User: The target is an HTH domain-containing protein from Pseudohongiella, possibly just one domain of it.
Target sequence: MDRTRTLSTNIEFARALARSHHDMAENIHERVCQMITAMAGHEVHGLRNSELADALNVSRPTITRDLASLQRIGIVEQIPGMQGRWRLGPKIIQISRAHAEGMARVKSAVAEIEQRFSRNPL
Starting minibinder: SDKEKVAKYIVEKYIELPEIAKKGVDKEEIRKIVKEATEYLLKNRKAASIYAQIIFPLLMVYANYLLNQ

The predicted pose of the binder on its target:
């Protein structure tokens, strides 16, 4: 698999979304969400801060501060043995998986309750 | 409201991922979900609440995790 294609695909989605929101440099919450989007799928080789800055059209010092902050809470990490390469930490993957599964269980529980009341009077 | 509709759509796409994972990961299904969620969010960006904007990155993280299995 070509690493350039995978990087381009995720970065293209993040760039397109950033263009639609206008205020990327001024809204840290939206910027962090786009950073997470861009970094998804780059666990083997990671991204450099310059690549993230280019993708989101923000300054490199801004991205560097963001990465340091996200690292402190475990959302991102530098790849061991690959200095200057950043990837999503396992915590954000675990959170997204557990949350999606939890929401699916809520939907199933509601559907089960509705079926019970419509089929068999209790 | 338009914000509730956008959030509902993104969440519905997001919670499809565990169902695909249970059946064995069909990567084309995952790519379709990513495409649909991305296009919908871009098309409806004015109604994208902060909740929808948080869920979408989580969708991307889990989808890409499944694609790399």
């Amino acid at each position: 698999m070509d690493r350039t294609r995978t990087l381009s695909t995720n970065i293209e989605f993040a760039r397109a979304l950033a263009r639609s929101h206008h205020d990327m440099a001024e809204n840290i919450h939206e910027r962090v969400c786009q950073m997470i989007t861009a970094m998804a799928g780059h666990e083997v080789h990671g991204l450099r801060n310059s690549e993230l800055a280019d993708a989101l059209n923000v300054s490199r010092p801004t991205i560097t501060r963001d990465l340091a902050s996200l690292q402190r809470i475990g959302i991102v990490e530098q790849i061991p043995g690959m200095q200057g390469r950043w990837r999503l930490g396992p915590k954000i993957i675990q959170i997204s998986r557990a949350h999606a599964e939890g929401m699916a269980r809520v939907k199933s529980a509601v559907a089960e309750i509705e079926q019970r009341f419509s089929r068999n009077p209790l | 409201s338009d914000k509730e509709k956008v959030a509902k759509y993104i969440v519905e796409k997001y919670i499809e991922l565990p169902e695909i994972a249970k059946k064995g990961v069909d990567k084309e299904e995952i790519r379709k979900i990513v495409k649909e969620a991305t296009e919908y969010l871009l098309k409806n960006r004015k109604a994208a609440s902060i909740y929808a904007q948080i869920i979408f990155p989580l969708l991307m993280v889990y989808a890409n995790y499944l694609l790399n299995q």
How does this design sit?

Reply: The structures and binding effects here are all computed, and none is an experimental finding. The binder uses three helices against a largely helical surface. Helix 1 lies along the target's H99 to K107, and helix 2 covers its F13, A16 and L17. Helix 3 reaches from the target's E30, C33 and I36 across to its I92, I93 and S96.

User: The first round mutates the binder from T to F at position 38. What happens?

Reply: The mutation is predicted to strengthen binding. T38, in helix 2, touches only the target's F13, whereas the phenylalanine also reaches A16 and L17. A large nonpolar ring probably covers this hydrophobic patch better than a small, partly polar side chain. The binder's V11 also gains contact with the target's M103. This becomes the baseline, the best design so far, on which further mutations are made.

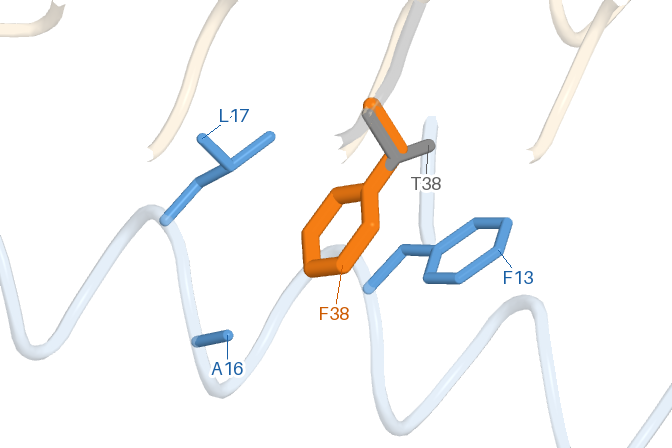
T to F at position 38 beside the target's F13, A16 and L17, with the old side chain gray, the new one orange and target residues blue. Here and below, any dashes link polar atoms that lie close in one sampled model; only those that persist from model to model count as bonds in the text.

User: What about Y to S at position 14?

Reply: Computed binding goes down. Y14, in helix 1, rests against the target's H99 and A100 and hydrogen bonds to H99 and the backbone of S96 and A100. Serine only grazes H99 and A100. The binder's I55 and L58 pick up contact with H99, apparently without making up the loss here. The baseline keeps Y14.

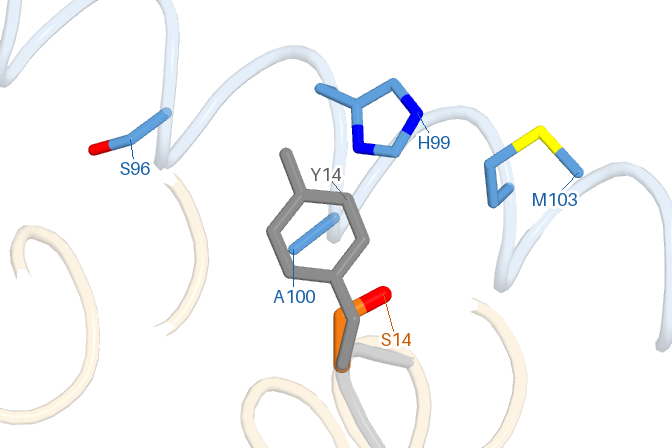
Y to S at position 14, with the target's S96, H99, A100 and M103.

User: And Y to K at position 14?

Reply: Predicted affinity decreases sharply, so the mutation is dropped. The variant cannot be placed reliably on the target, leaving its contacts unknown. Lysine may be a poor fit because it brings a flexible, charged chain to where the ring lies against the target's H99 and A100.

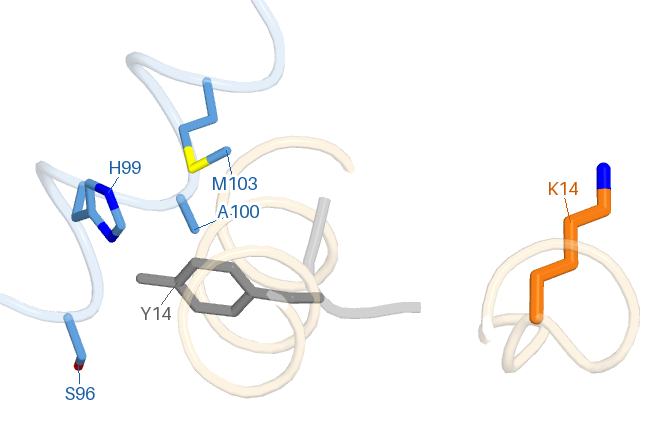
Y to K at position 14, with the variant laid onto the earlier design's pose near the target's S96, H99, A100 and M103.

User: What comes of F to N at position 38 together with I to V at position 55?

Reply: The pair is predicted to bind far worse and is discarded, with no dependable pose to inspect. F38 covers the target's F13, A16 and L17, while I55, in helix 3, only brushes its H99. Putting a polar amide on the hydrophobic patch is a plausible cause, but the two effects cannot be separated.

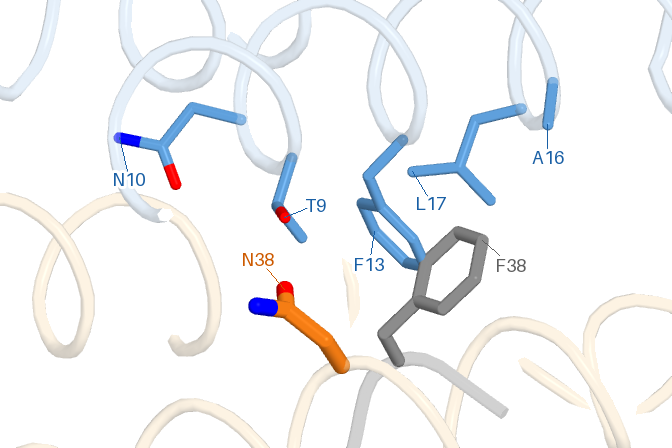
F to N at position 38, with the target's T9, N10, F13, A16 and L17.

User: How does P to V at position 18 fare?

Reply: The predicted effect is strongly negative, and proline stays. P18, in helix 1, sits against the target's A100 and E101, while the valine variant's placement is uncertain. Proline's compact ring constrains the backbone, so it may supply a local shape that valine cannot.

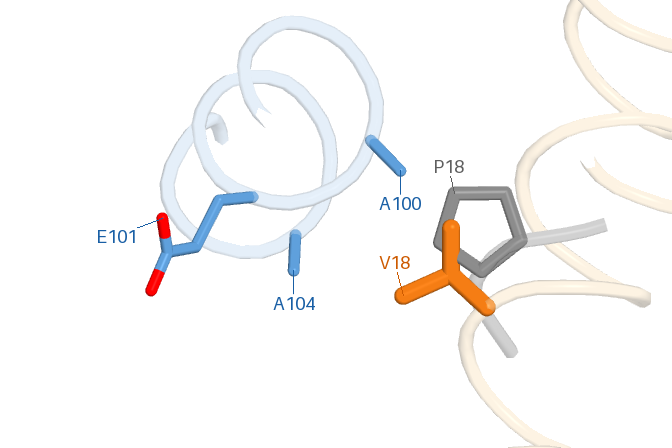
P to V at position 18, with the target's A100, E101 and A104.

User: Next is R to A at position 31.

Reply: Computed binding goes down steeply, and the baseline is unchanged. R31, in helix 2, has no consistent contact with the target in this baseline, and the variant yields no trustworthy pose. The contacts do not explain this result.

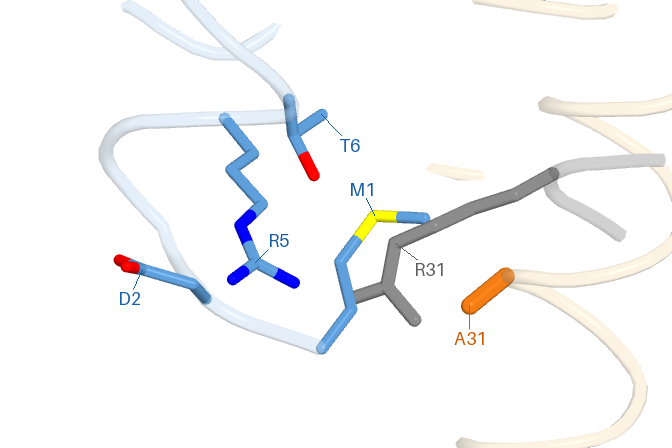
R to A at position 31, with the target's M1, D2, R5 and T6.

User: What about M to V at position 60 with Y to F at position 62?

Reply: Together they are predicted to weaken binding greatly, and neither is kept. Both lie in helix 3. M60 touches the target's N10, F13 and T37, while Y62 lies against its S96, R97 and A100 and hydrogen bonds to E101. The variant has no well-defined position. Valine's shorter reach or the missing hydroxyl could be responsible.

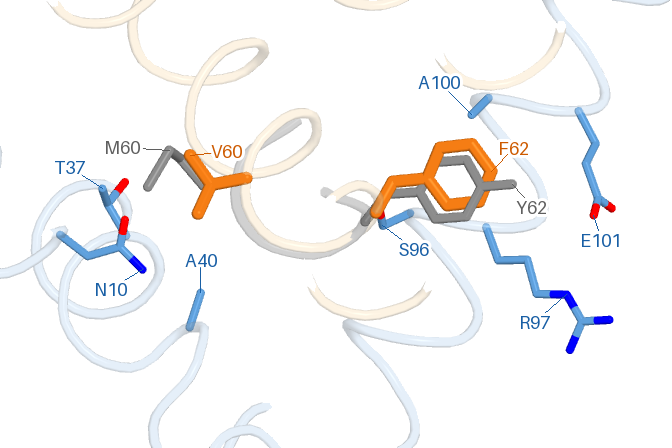
M to V at position 60 and Y to F at position 62, with the target's N10, T37, A40, S96, R97, A100 and E101.

User: And N to H at position 64 with Y to E at position 65?

Reply: Predicted affinity decreases greatly, so the baseline stands. Near the end of helix 3, N64 hydrogen bonds to the target's N10 and nestles against A40 and G41. Y65 covers the target's I93 and hydrogen bonds to R97. The new arrangement is unresolved, but histidine may crowd the first site, or glutamate may suit the nonpolar I93 poorly.

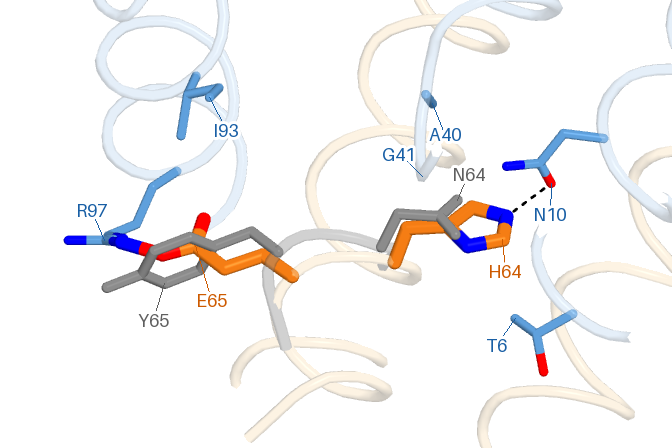
N to H at position 64 and Y to E at position 65, with the target's T6, N10, A40, G41, I93 and R97.

User: What does P to A at position 57 do?

Reply: This variant is predicted to bind better and becomes the baseline. Alanine touches the target's C33 and I36, just as proline does. Elsewhere, the binder's I50 gains the target's H29 and E30, and its R45 gains H21, while its L42 loses L17. Alanine restores a backbone hydrogen bond donor within helix 3, which may let the helix settle more favorably.

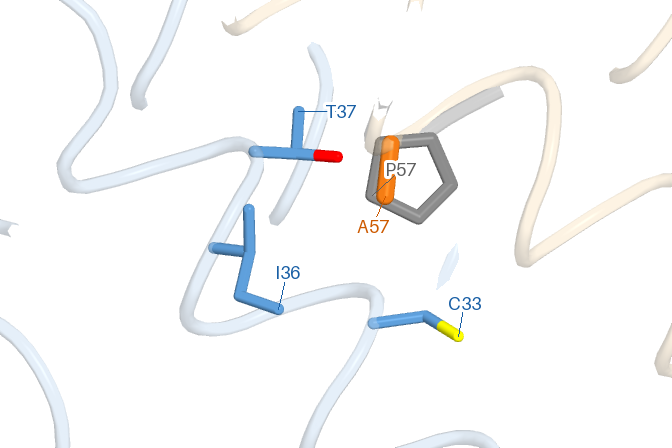
P to A at position 57, with the target's C33, I36 and T37.

User: The next round combines Y to S at position 14 with I to T at position 15.

Reply: The predicted effect is positive, and both mutations enter the baseline. Serine gives up the tyrosine's hydrogen bonds and its contact with the target's M103, and only skims H99 and A100. Threonine keeps isoleucine's contacts with the target's M103 and A104 but loses K107. The binder's I55 and L58 now meet H99, and its R31 hydrogen bonds to the target's T6, while its R45 leaves H21.

Smaller side chains on helix 1 may let the binder reseat. Serine alone lowers computed binding on the earlier baseline, so context seems to matter. Threonine is not tested alone, and position 57 has also changed, so neither mutation can take the credit.

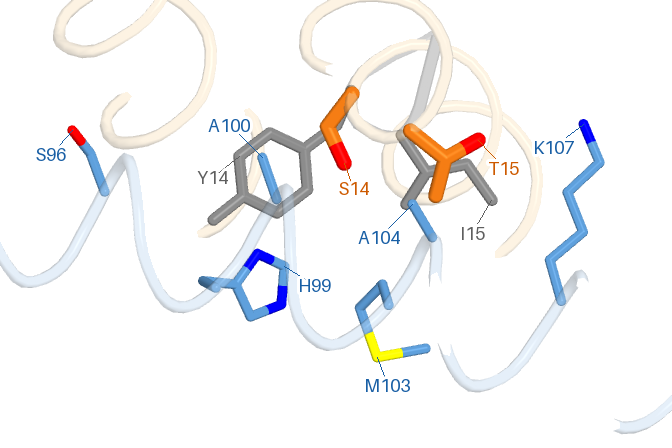
Y to S at position 14 and I to T at position 15, with the target's S96, H99, A100, M103, A104 and K107.

User: What about R to G at position 31?

Reply: It is predicted to weaken binding and is not adopted. R31 now hydrogen bonds to the target's T6, despite lying near the like-charged R5, and glycine makes no lasting contact. That bond cannot be the whole explanation, since alanine also fares poorly on a baseline without it. The arginine may help in some less direct way.

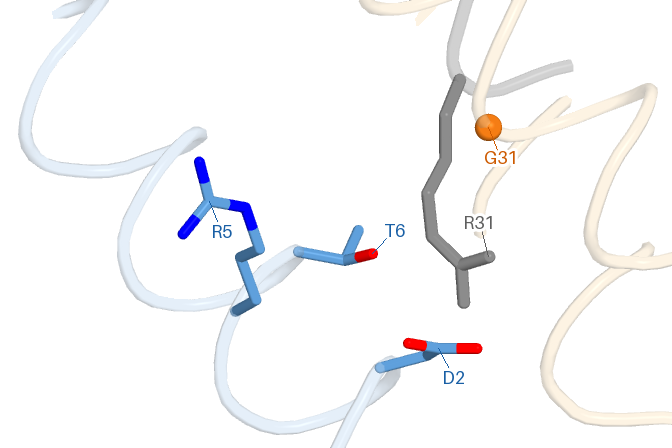
R to G at position 31, with the target's D2, R5 and T6.

User: How about I to Q at position 50?

Reply: Computed binding goes down by a large margin, so isoleucine stays. I50, in helix 3, lies against the target's H29 and E30, but glutamine keeps only E30. The binder's R31, F38 and V61 also lose the target's T6, L17 and L88, respectively. A branched, nonpolar side chain here may help seat the whole binder.

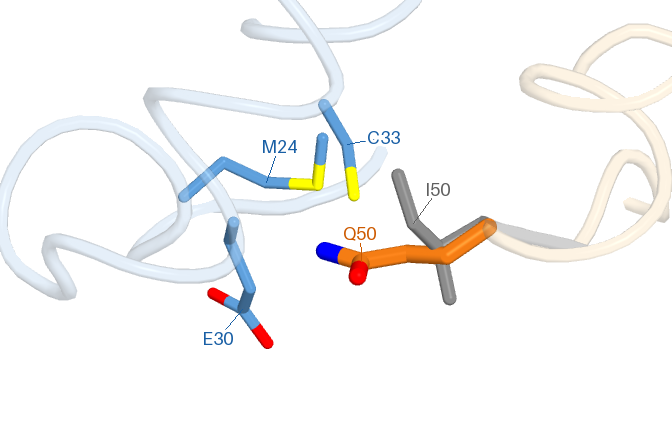
I to Q at position 50, with the old binder laid onto the new pose near the target's M24, E30 and C33.

User: And L to V at position 41?

Reply: Predicted affinity is essentially unchanged, and the baseline keeps leucine. L41, in helix 2, rests on the target's L17. The shorter valine hardly reaches it, and the binder's F38 loses that contact too. This edge of the hydrophobic patch seems to tolerate looser packing.

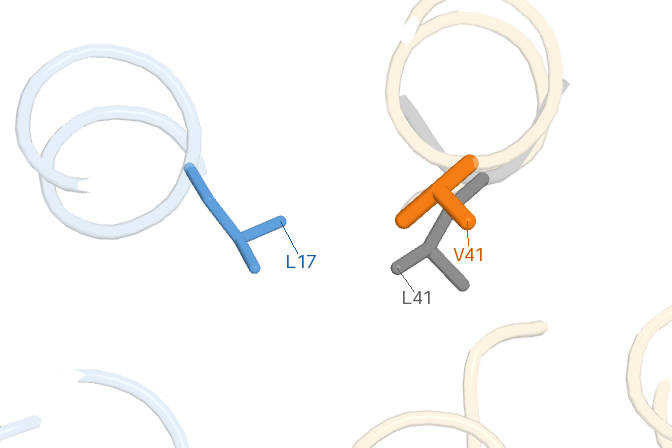
L to V at position 41, with the target's L17.

User: What follows from E to T at position 28?

Reply: The predicted effect is neutral, so glutamate remains. E28, in helix 2, forms a salt bridge with the target's R5, and threonine finds no regular partner. The bridge may add little because water competes for both charges.

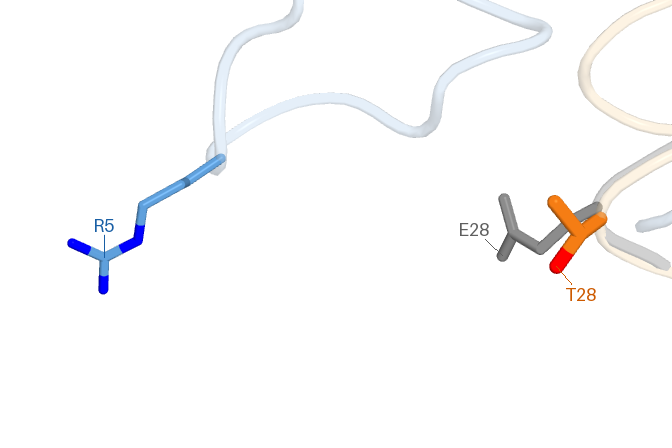
E to T at position 28, with the target's R5.

User: What about Y to F at position 62 by itself?

Reply: Computed binding stays about level, and tyrosine is retained. Both rings lie against the target's S96, R97 and A100, with the same backbone hydrogen bond to S96, so the hydroxyl appears dispensable here. This casts suspicion on valine at position 60 in the earlier pair, though only that older baseline has Y62 bonded to the target's E101.

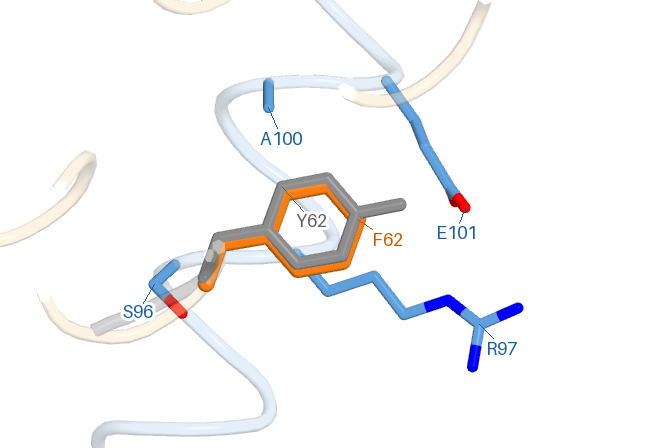
Y to F at position 62, with the target's S96, R97, A100 and E101.

User: Next come E to D at position 12 and F to D at position 56.

Reply: This variant is predicted to bind much worse and is set aside. E12, in helix 1, scarcely meets the target's K107, while F56, in helix 3, contacts its L17. No pose is reliable afterward. Replacing a ring with a charge beside leucine looks the likelier problem, though neither mutation is isolated.

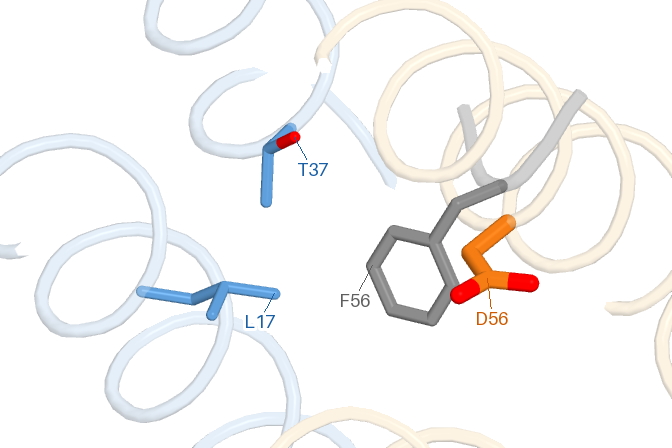
F to D at position 56, with the target's L17 and T37.

User: What does I to A at position 50 do?

Reply: Predicted affinity decreases substantially, leaving the baseline in place. Like glutamine, alanine keeps the target's E30 but loses H29. The binder's Q53 also loses its hydrogen bond to E30, and its L58 loses the target's I92. Together, the two substitutions suggest that this site needs both bulk and nonpolar character.

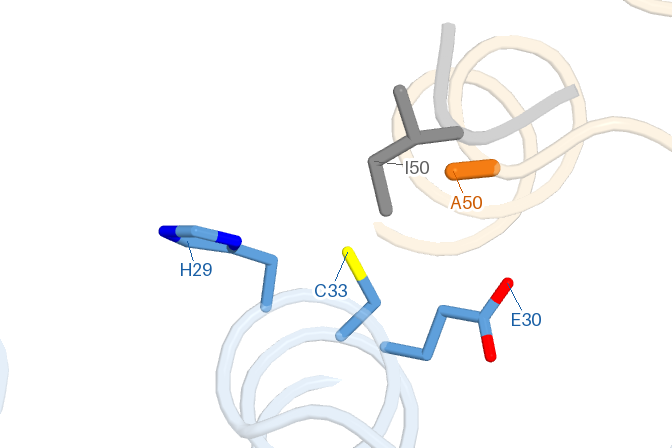
I to A at position 50, with the target's H29, E30 and C33.

User: And T to Y at position 15 with P to N at position 18?

Reply: The predicted effect is heavily negative, and the pair is not kept. Tyrosine retains the target's A104 but trades M103 for K107. Asparagine keeps only A100 of proline's contacts with the target's A100, E101 and A104, and the binder's L58 loses the target's I92. Either the added bulk or the loss of proline could unsettle helix 1.

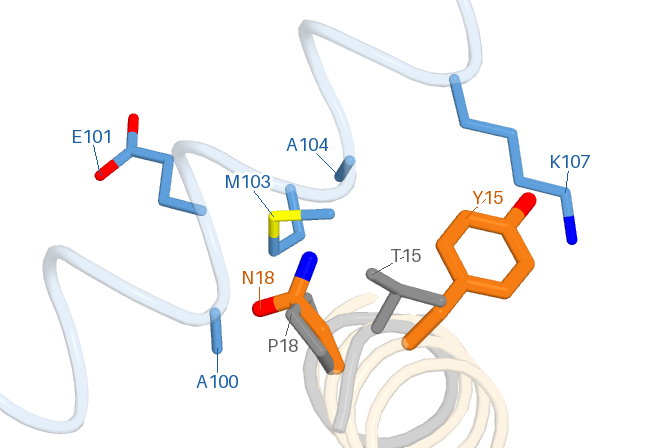
T to Y at position 15 and P to N at position 18, with the target's A100, E101, M103, A104 and K107.

User: Which design comes out best overall?

Reply: The best carries T to F at position 38, P to A at position 57, Y to S at position 14 and I to T at position 15. It is predicted to bind far better than the start, with a confidently modelled interface.
Final sequence: SDKEKVAKYIVEKSTELPEIAKKGVDKEEIRKIVKEAFEYLLKNRKAASIYAQIIFALLMVYANYLLNQ

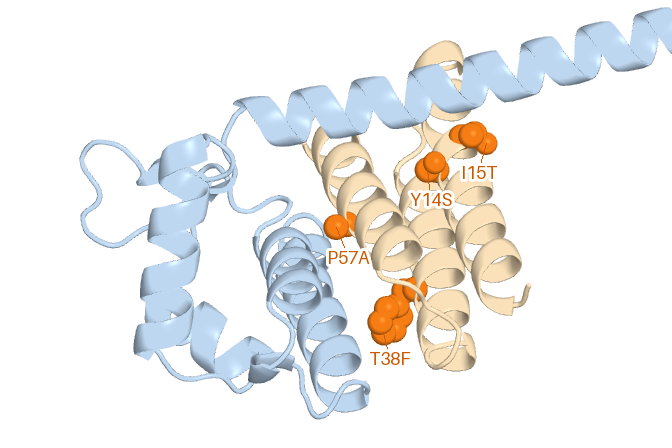
The whole final complex, with the target pale blue, the binder pale orange and side chains that differ from the start as orange spheres.

User: So what does this target want from a binder?

Reply: The predictions favor an aromatic ring at binder position 38, over the target's F13, A16 and L17, and a bulky nonpolar residue at 50, against its H29 and E30. They prefer alanine to proline at 57, beside the target's C33 and I36. On helix 1, they favor proline at 18 and, with A57 present, the small S14 and T15 as a pair. R31 is worth keeping, for unclear reasons.

The binder's F56, M60, N64 and Y65 also line the interface, but the case for keeping them rests on paired mutations. Its L58 and V61 provide nonpolar contact around the target's I92, though neither is varied. There is latitude for threonine at 28, valine at 41 and phenylalanine at 62. The predictions argue against lysine at 14, valine at 18, alanine or glycine at 31, and small or polar residues at 50, and more tentatively against polar groups facing the target's F13 and L17.